The target is the probable GTP-binding protein EngB from Fannyhessea vaginae.

Target sequence: MNENKGISMAIQYEQAHFEAAYGTAQQLPASTTPEIIFCGRSNVGKSSLINKLLKRKALARTSSQPGKTANINFFNVDGIRFVDLPGYGFAKVSKAERERWSSLISGYFEDNRSFNLVICLIDIRIDAQQLDKDMLTYVIHEELPYVVAFTKADKLTHSKALAARTKLCKALEVPQDKTIITSAETGEGMADLRRCIEEHALS

Starting nanobody, numbered sequentially along the chain: QVQLVESGGGLVQVGGSLRLSCVVSGSFDDFANYGWYRQAPGKRREMVADIILGVLKIYAGSVKGRFTISRDNAKKTSYLQMNNVKPEDTGVYYCRLTDEGEYWGQGTQVTVSS

Modelled complex:
Amino acid sequence: MNENKGISMAIQYEQAHFEAAYGTAQQLPASTTPEIIFCGRSNVGKSSLINKLLKRKALARTSSQPGKTANINFFNVDGIRFVDLPGYGFAKVSKAERERWSSLISGYFEDNRSFNLVICLIDIRIDAQQLDKDMLTYVIHEELPYVVAFTKADKLTHSKALAARTKLCKALEVPQDKTIITSAETGEGMADLRRCIEEHALS
Amino acid sequence: QVQLVESGGGLVQVGGSLRLSCVVSGSFDDFANYGWYRQAPGKRREMVADIILGVLKIYAGSVKGRFTISRDNAKKTSYLQMNNVKPEDTGVYYCRLTDEGEYWGQGTQVTVSS
Repeated sequence: MNENKGISMAIQYEQAHFEAAYGTAQQLPASTTPEIIFCGRSNVGKSSLINKLLKRKALARTSSQPGKTANINFFNVDGIRFVDLPGYGFAKVSKAERERWSSLISGYFEDNRSFNLVICLIDIRIDAQQLDKDMLTYVIHEELPYVVAFTKADKLTHSKALAARTKLCKALEVPQDKTIITSAETGEGMADLRRCIEEHALS
Repeated sequence: QVQLVESGGGLVQVGGSLRLSCVVSGSFDDFANYGWYRQAPGKRREMVADIILGVLKIYAGSVKGRFTISRDNAKKTSYLQMNNVKPEDTGVYYCRLTDEGEYWGQGTQVTVSS
């Protein structure tokens, strides 16, 4: 049976387009369609993962430069918004930029939005970080649907990736069945992640 | 080094209001997380309210809608506004600060009288 041909006609990922970027919470559009949210530390590989998910090379772009304005980016595919939150934990930003980031993030999560799925990206190679645990604590406490995507698995052997996941899940207090090991480089985990997205966006 | 001092505790009538303050001294990140925890007699210390990632507020279900956590960065102070208090809110309230370390105050007693 060809799993890609006739079974899922719901989301044509390659038809994704950039919708808009917003720098302040008051600019955010009304939440009238499903939203899939991507969050994680700066440099976790979020843009690469989004591009791989959407079968695109450069639709999402990294904002890694110090002092560069961090925005929420909306991408749209088949009426579903893929919401790319600005990364947290970026060093050497001004106090004013951190305050703007804070207002933007609190405004997004405190708004009346369709929180269909929060995809929390965590670099599989790095020991558990407090900022990632803080984000997961918020998401779990607010009962938002979520999944953890452990990124950059191509940098580890398979056995080391499995061991790292076990260690990270324990430290982050997240069940292993809420996690997916991924690589934007090889495509590992993308089919599972797309299935998870479809289950939460097309219910 | 980092010290937290709670104030504003005391006796309050059921249905009344009370405002707790936590002043922090020492050197810490301007965007450190503030929290308020409490311990009732015979119970474990529990989260009441947290500000996490420096900005996102979470509340225990038993206090949501009644209590509000806030911060004043210029005064290095966290506040817990307690409205419509109930007997089960009685306990010792502890301020918590986290950045790279974790710091606790000595606690302030809140007693809700019927």

All structures and outcomes here are model predictions, and none has been measured.

The first variant changes binder aspartate 30 to lysine in CDR1 and lysine 57 to threonine in CDR2. Asp30 has no lasting target contact, and Lys57 only grazes target Tyr138 and Glu142. The variant scores below the starting design, which remains the parent. Lys30 finds no steady partner and Thr57 stays peripheral, so the contacts do not explain the loss.

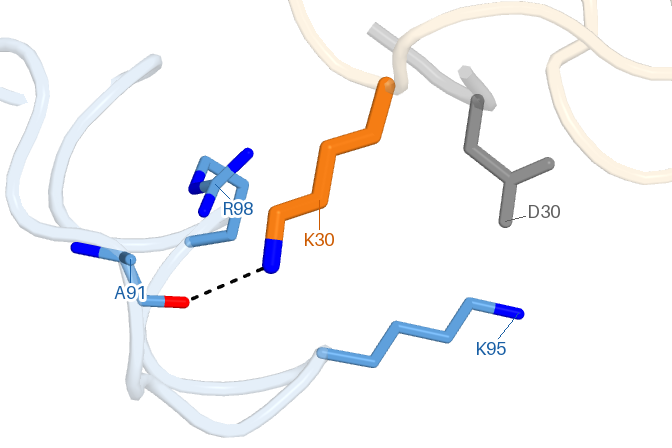
Binder aspartate 30 to lysine, with the old side chain gray, the new one orange, and target Ala91, Lys95 and Arg98 blue. These views use one predicted model apiece and draw its polar contacts as dashes; the text goes by what most predictions agree on, which may be fewer bonds.

In CDR2, leucine 53 to asparagine replaces a side chain nestled against target Tyr88, Leu131, Asp134 and Met135. Predicted affinity decreases sharply. No reliable binding pose emerges, probably because a polar amide is a poor substitute for leucine on this largely hydrophobic patch.

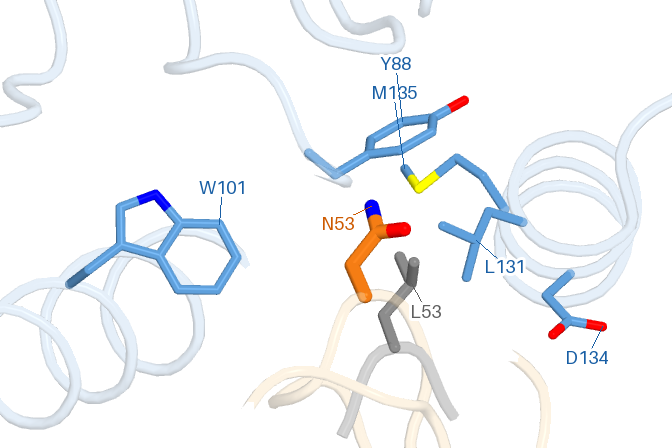
Binder leucine 53 to asparagine, with target Tyr88, Trp101, Leu131, Asp134 and Met135.

Asparagine 33 to tyrosine alters a CDR1 residue that hydrogen bonds to target Asp134. This variant scores far below the parent. The nanobody can no longer be placed with confidence, and a plausible reason is that the ring needs more room than the site offers.

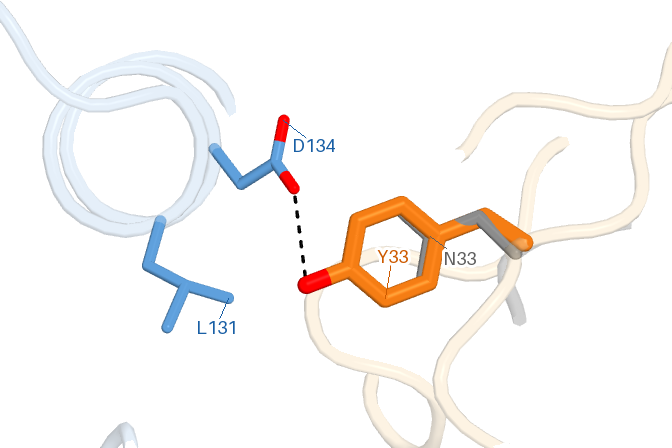
Binder asparagine 33 to tyrosine, with target Leu131 and Asp134.

The next variant pairs phenylalanine 31 to tyrosine in CDR1 with valine 55 to alanine in CDR2. Phe31 rests on target Arg98, and Val55 on target Ser102 and Ser106. Predicted affinity increases, and the variant becomes the parent. Tyr31 lies against target Tyr88, Gly89, Arg98, Trp101 and Leu131, hydrogen bonding to the Gly89 backbone, while Ala55 keeps the Ser102 contact. Elsewhere, the binder's Gly54 backbone bonds to target Ser102, its Leu56 reaches target Met135, and its Arg71 forms a salt bridge with target Glu99. The smaller alanine may let the loop settle closer to the target helix, though either change could be responsible.

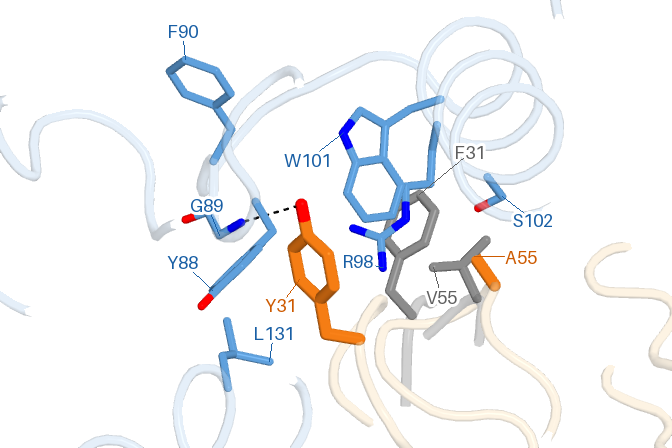
Binder phenylalanine 31 to tyrosine and valine 55 to alanine, the old binder overlaid on the new pose, with target Tyr88, Gly89, Arg98, Trp101, Ser102 and Leu131.

Binder tyrosine 31 to phenylalanine comes with isoleucine 52 to leucine in CDR2. Tyr31 holds the contacts just described, and Ile52 touches target Asp134 and Tyr138. The pair outperforms the parent in silico and is carried forward. Phe31 retains target Arg98, Trp101 and Leu131 but gives up Tyr88 and Gly89, while Leu52 adds target Thr137. The tyrosine hydrogen bond thus seems dispensable, and leucine may fit the helix better, although its effect is not isolated.

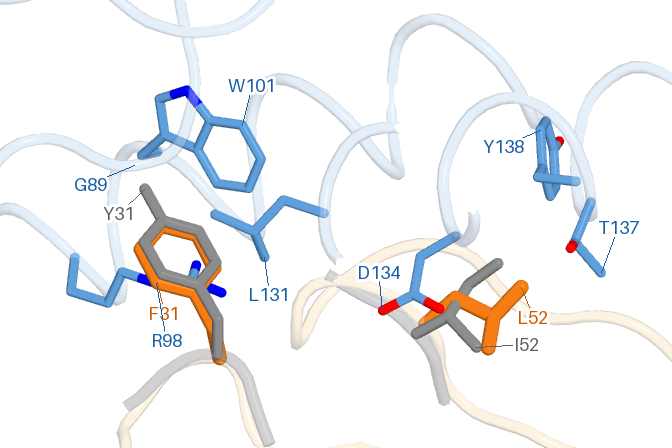
Binder tyrosine 31 to phenylalanine and isoleucine 52 to leucine, with target Gly89, Arg98, Trp101, Asp134, Thr137 and Tyr138.

Another variant changes leucine 53 to isoleucine and tyrosine 59 to phenylalanine, both in CDR2. Leu53 sits on target Tyr88, Leu131, Asp134 and Met135, and the Tyr59 backbone bonds to target His141. Predicted affinity is essentially unchanged, so the parent stays. Ile53 trades target Tyr88 and Met135 for Trp101, apparently an even exchange. Phe59 keeps the backbone bond, which needs no hydroxyl.

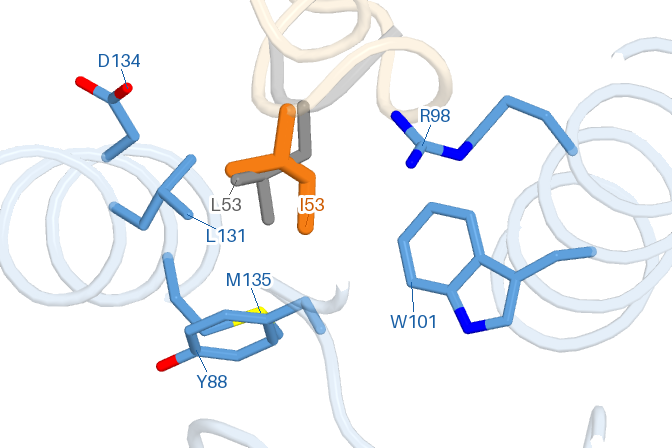
Binder leucine 53 to isoleucine, with target Tyr88, Trp101, Leu131, Asp134 and Met135.

Leucine 53 to valine, on that same patch, is combined with isoleucine 58 to phenylalanine, at a CDR2 position touching target Tyr138 and His141. The variant underperforms the parent in silico by a wide margin. Val53 loses target Leu131, and Phe58 loses target Tyr138. Although binder Ala55 gains packing, Leu52 leaves target Thr137 and the bond from Tyr59 to target His141 disappears. Valine may be too short, or the new ring may displace the loop.

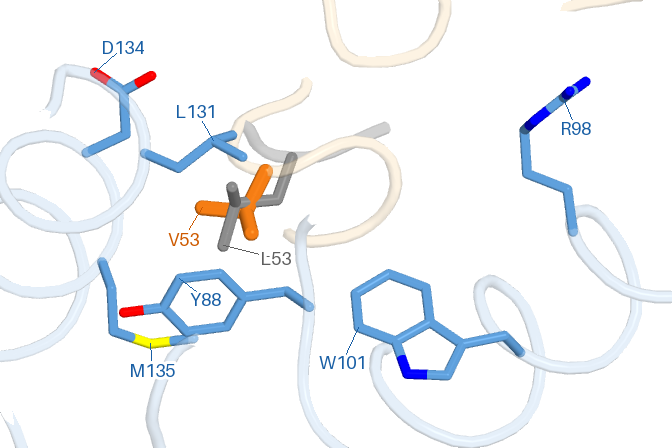
Binder leucine 53 to valine, with target Tyr88, Leu131, Asp134 and Met135.

Binder asparagine 33 to alanine removes the amide that hydrogen bonds to target Asp134. This variant scores above the parent and replaces it. Ala33 hardly reaches Asp134, but binder Ala55 now meets target Ile105, and Thr98 in CDR3 meets target Gln130. The salt bridge from framework Lys64 to target Glu142 is lost. Together with the tyrosine result, this suggests that small size matters more here than a hydrogen bond, which may barely repay the cost of shedding water.

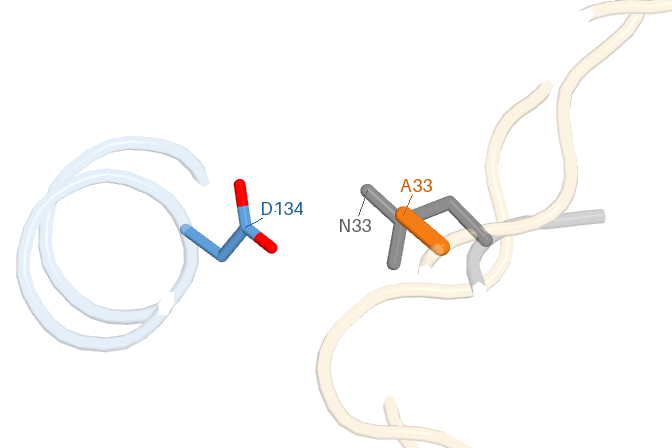
Binder asparagine 33 to alanine, with target Asp134.

Next come alanine 55 to histidine in CDR2 and aspartate 99 to asparagine in CDR3. Ala55 touches target Ser102 and Ile105, while Asp99 brushes target Gln130. Predicted affinity decreases. His55 hydrogen bonds to target Glu99 and contacts Ser102 and Ser103, and binder Asn99 stays marginal. However, binder Phe31 and Leu53 both lose target Tyr88, and Phe31 also loses Gly89. The larger histidine may win local contacts by shifting the binder off its hydrophobic seat.

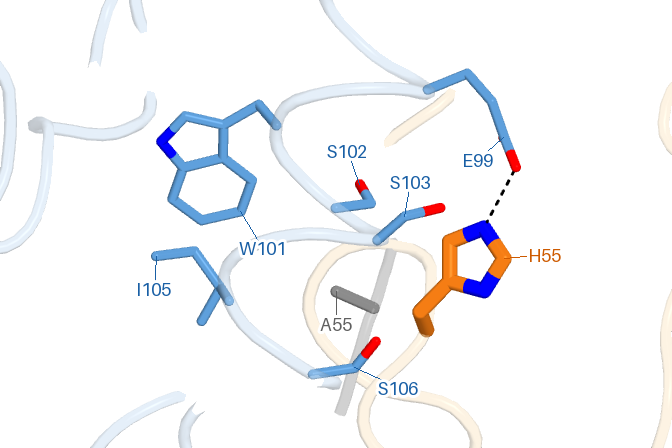
Binder alanine 55 to histidine, with target Glu99, Ser102, Ser103 and Ile105.

Aspartate 30 to glycine alters a CDR1 residue that, in this parent, lies against target Arg98 with a salt bridge and a backbone hydrogen bond. The variant scores level with the parent and is not adopted. Gly30 keeps only the backbone bond, which suggests that the salt bridge adds little, as is common for ion pairs exposed to water.

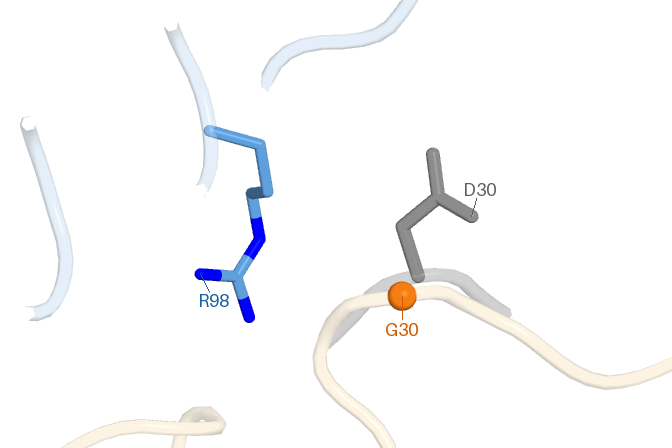
Binder aspartate 30 to glycine, with target Arg98.

Binder phenylalanine 31 to tryptophan is paired with glycine 54 to glutamate. Phe31 by now contacts target Tyr88, Gly89, Phe90, Trp101 and Leu131, and the Gly54 backbone bonds to target Ser102. Predicted affinity holds about steady, and the parent is kept. Trp31 covers the same residues and adds a bond to the target Phe90 backbone. Glu54 forms a salt bridge with target Arg98 and bonds to Ser102, while binder Ala55 loses target Ile105. The added polar contacts may merely offset their desolvation and the lost packing.

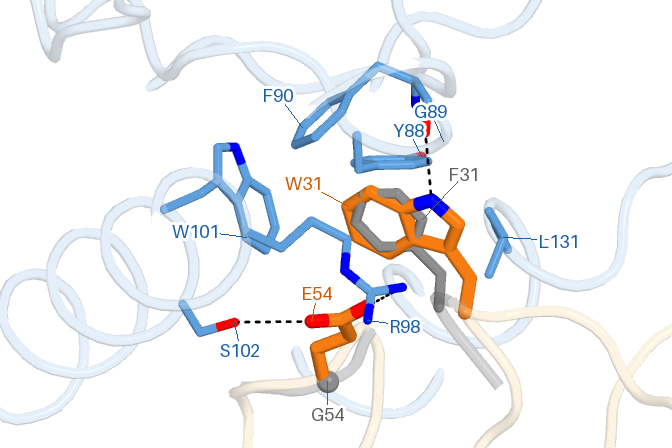
Binder phenylalanine 31 to tryptophan and glycine 54 to glutamate, with target Tyr88, Phe90, Arg98, Trp101 and Ser102.

Within CDR2, leucine 52 to isoleucine accompanies tyrosine 59 to arginine. Leu52 lies along target Asp134, Thr137 and Tyr138, and Tyr59 makes its backbone bond to target His141. The result scores far below the parent. Ile52 loses target Thr137, which binder Ile58 picks up, and Arg59 preserves the bond. Such small shifts do not explain so large a drop, and either isoleucine's branching or arginine's charge could contribute.

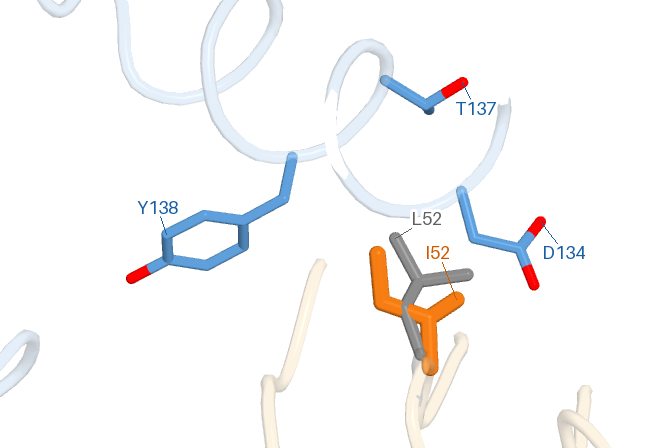
Binder leucine 52 to isoleucine, with target Asp134, Thr137 and Tyr138.

Binder aspartate 30 to asparagine and alanine 55 to isoleucine are made together. Asp30 engages target Arg98, and Ala55 sits on target Ser102 and Ile105. Predicted affinity decreases steeply. Asn30 only skims Arg98. Ile55 adds target Trp101, but binder Gly54 loses its bond to target Ser102 and binder Leu56 leaves target Ile105. Since glycine is tolerated at position 30, the likelier cause is bulk at 55 prying the loop from the helix.

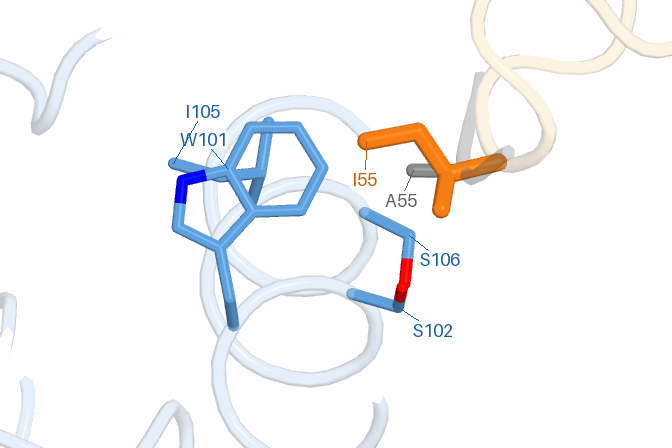
Binder alanine 55 to isoleucine, with target Trp101, Ser102, Ile105 and Ser106.

Aspartate 30 to glycine and tyrosine 59 to phenylalanine together alter the binder residues bonded to target Arg98 and His141, respectively. In silico the variant performs on a par with the parent, which stays. Gly30 scarcely contacts Arg98 here, while Phe59 keeps its backbone bond. Neither the carboxylate nor the hydroxyl appears important.

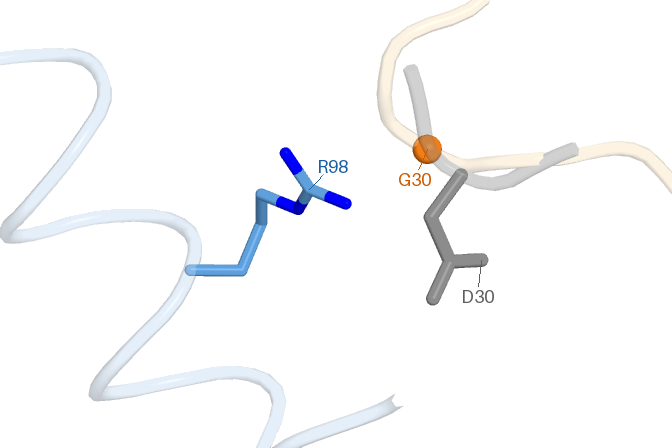
Binder aspartate 30 to glycine, shown with target Arg98.

Alanine 55 to valine in CDR2 is tried with threonine 98 to glycine in CDR3. Ala55 contacts target Ser102 and Ile105, and Thr98 leans on target Gln130. The variant underperforms the parent in silico. Val55 adds target Trp101 and Ser106, yet binder Gly54 again loses its backbone bond, and Gly98 makes no stable contact. Crowding at 55 would fit the isoleucine result, but the missing threonine may also count.

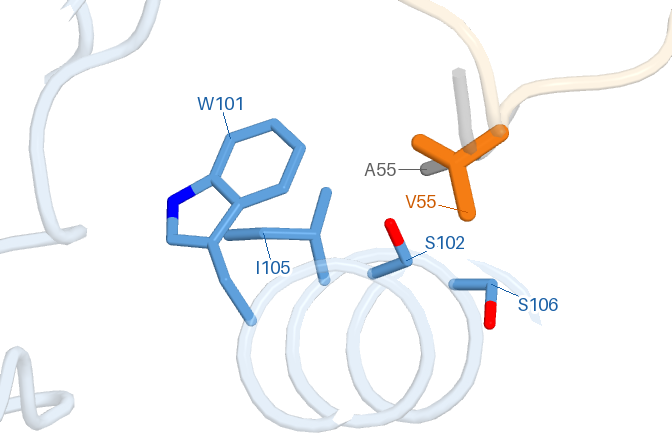
Binder alanine 55 to valine, with target Trp101, Ser102, Ile105 and Ser106.

A further CDR2 variant changes leucine 52 to tyrosine and alanine 55 to serine. Leu52 touches target Asp134, Thr137 and Tyr138, and Ala55 touches target Ser102 and Ile105. It scores below the parent. Tyr52 loses target Tyr138, and Ser55 bonds to the target Ser102 backbone but leaves Ile105. Despite some new packing nearby, binder Phe31 loses target Gly89, Leu53 loses target Asp134, and Gly54 loses its bond. The larger ring or the added serine hydroxyl may be shifting the loop.

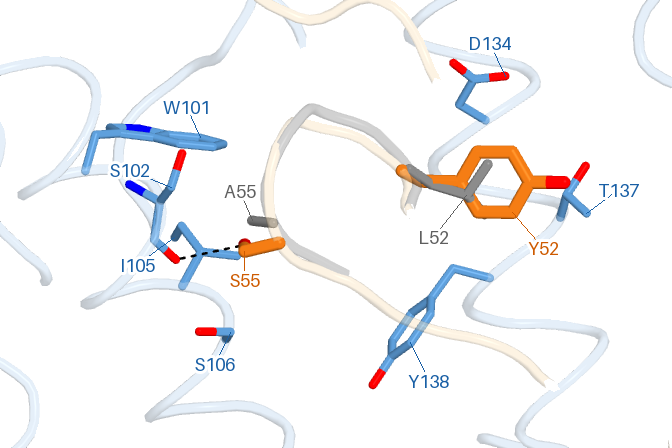
Binder alanine 55 to serine and leucine 52 to tyrosine, with target Ser102, Ile105, Asp134, Thr137 and Tyr138.

The best design carries asparagine 33 to alanine, isoleucine 52 to leucine and valine 55 to alanine. It scores far above the starting nanobody, and its interface is predicted with confidence.

Final sequence: QVQLVESGGGLVQVGGSLRLSCVVSGSFDDFAAYGWYRQAPGKRREMVADILLGALKIYAGSVKGRFTISRDNAKKTSYLQMNNVKPEDTGVYYCRLTDEGEYWGQGTQVTVSS

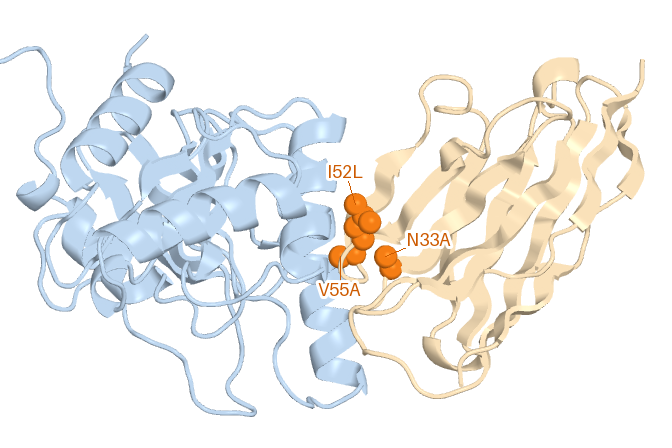
The whole final complex, with the target pale blue, the binder pale orange and the side chains that differ from the start as orange spheres.

Against EngB, the predictions favor a hydrophobic face built from CDR1 and CDR2. Binder position 31 suits an aromatic ring against target Tyr88, Phe90, Trp101 and Leu131. Position 53 suits leucine or isoleucine beside target Leu131, and position 52 fares best as leucine along target Asp134, Thr137 and Tyr138. Binder Leu56, never varied, and Ile58 complete the packing around target Tyr138.

The predictions also favor alanine at binder positions 33 and 55, probably because it allows a close approach and backbone bonding to target Ser102. The evidence is direct at 33, whereas every change at 55 has a companion. Position 30 tolerates glycine and 59 tolerates phenylalanine, and extra hydrogen bonds or salt bridges bring no dependable gain in predicted affinity. The clearest things to avoid are a polar residue like asparagine at 53 and a large ring at 33. Paired changes also argue, less firmly, against anything larger than alanine at 55, valine at 53, aromatic rings at 52 or 58, and arginine at 59.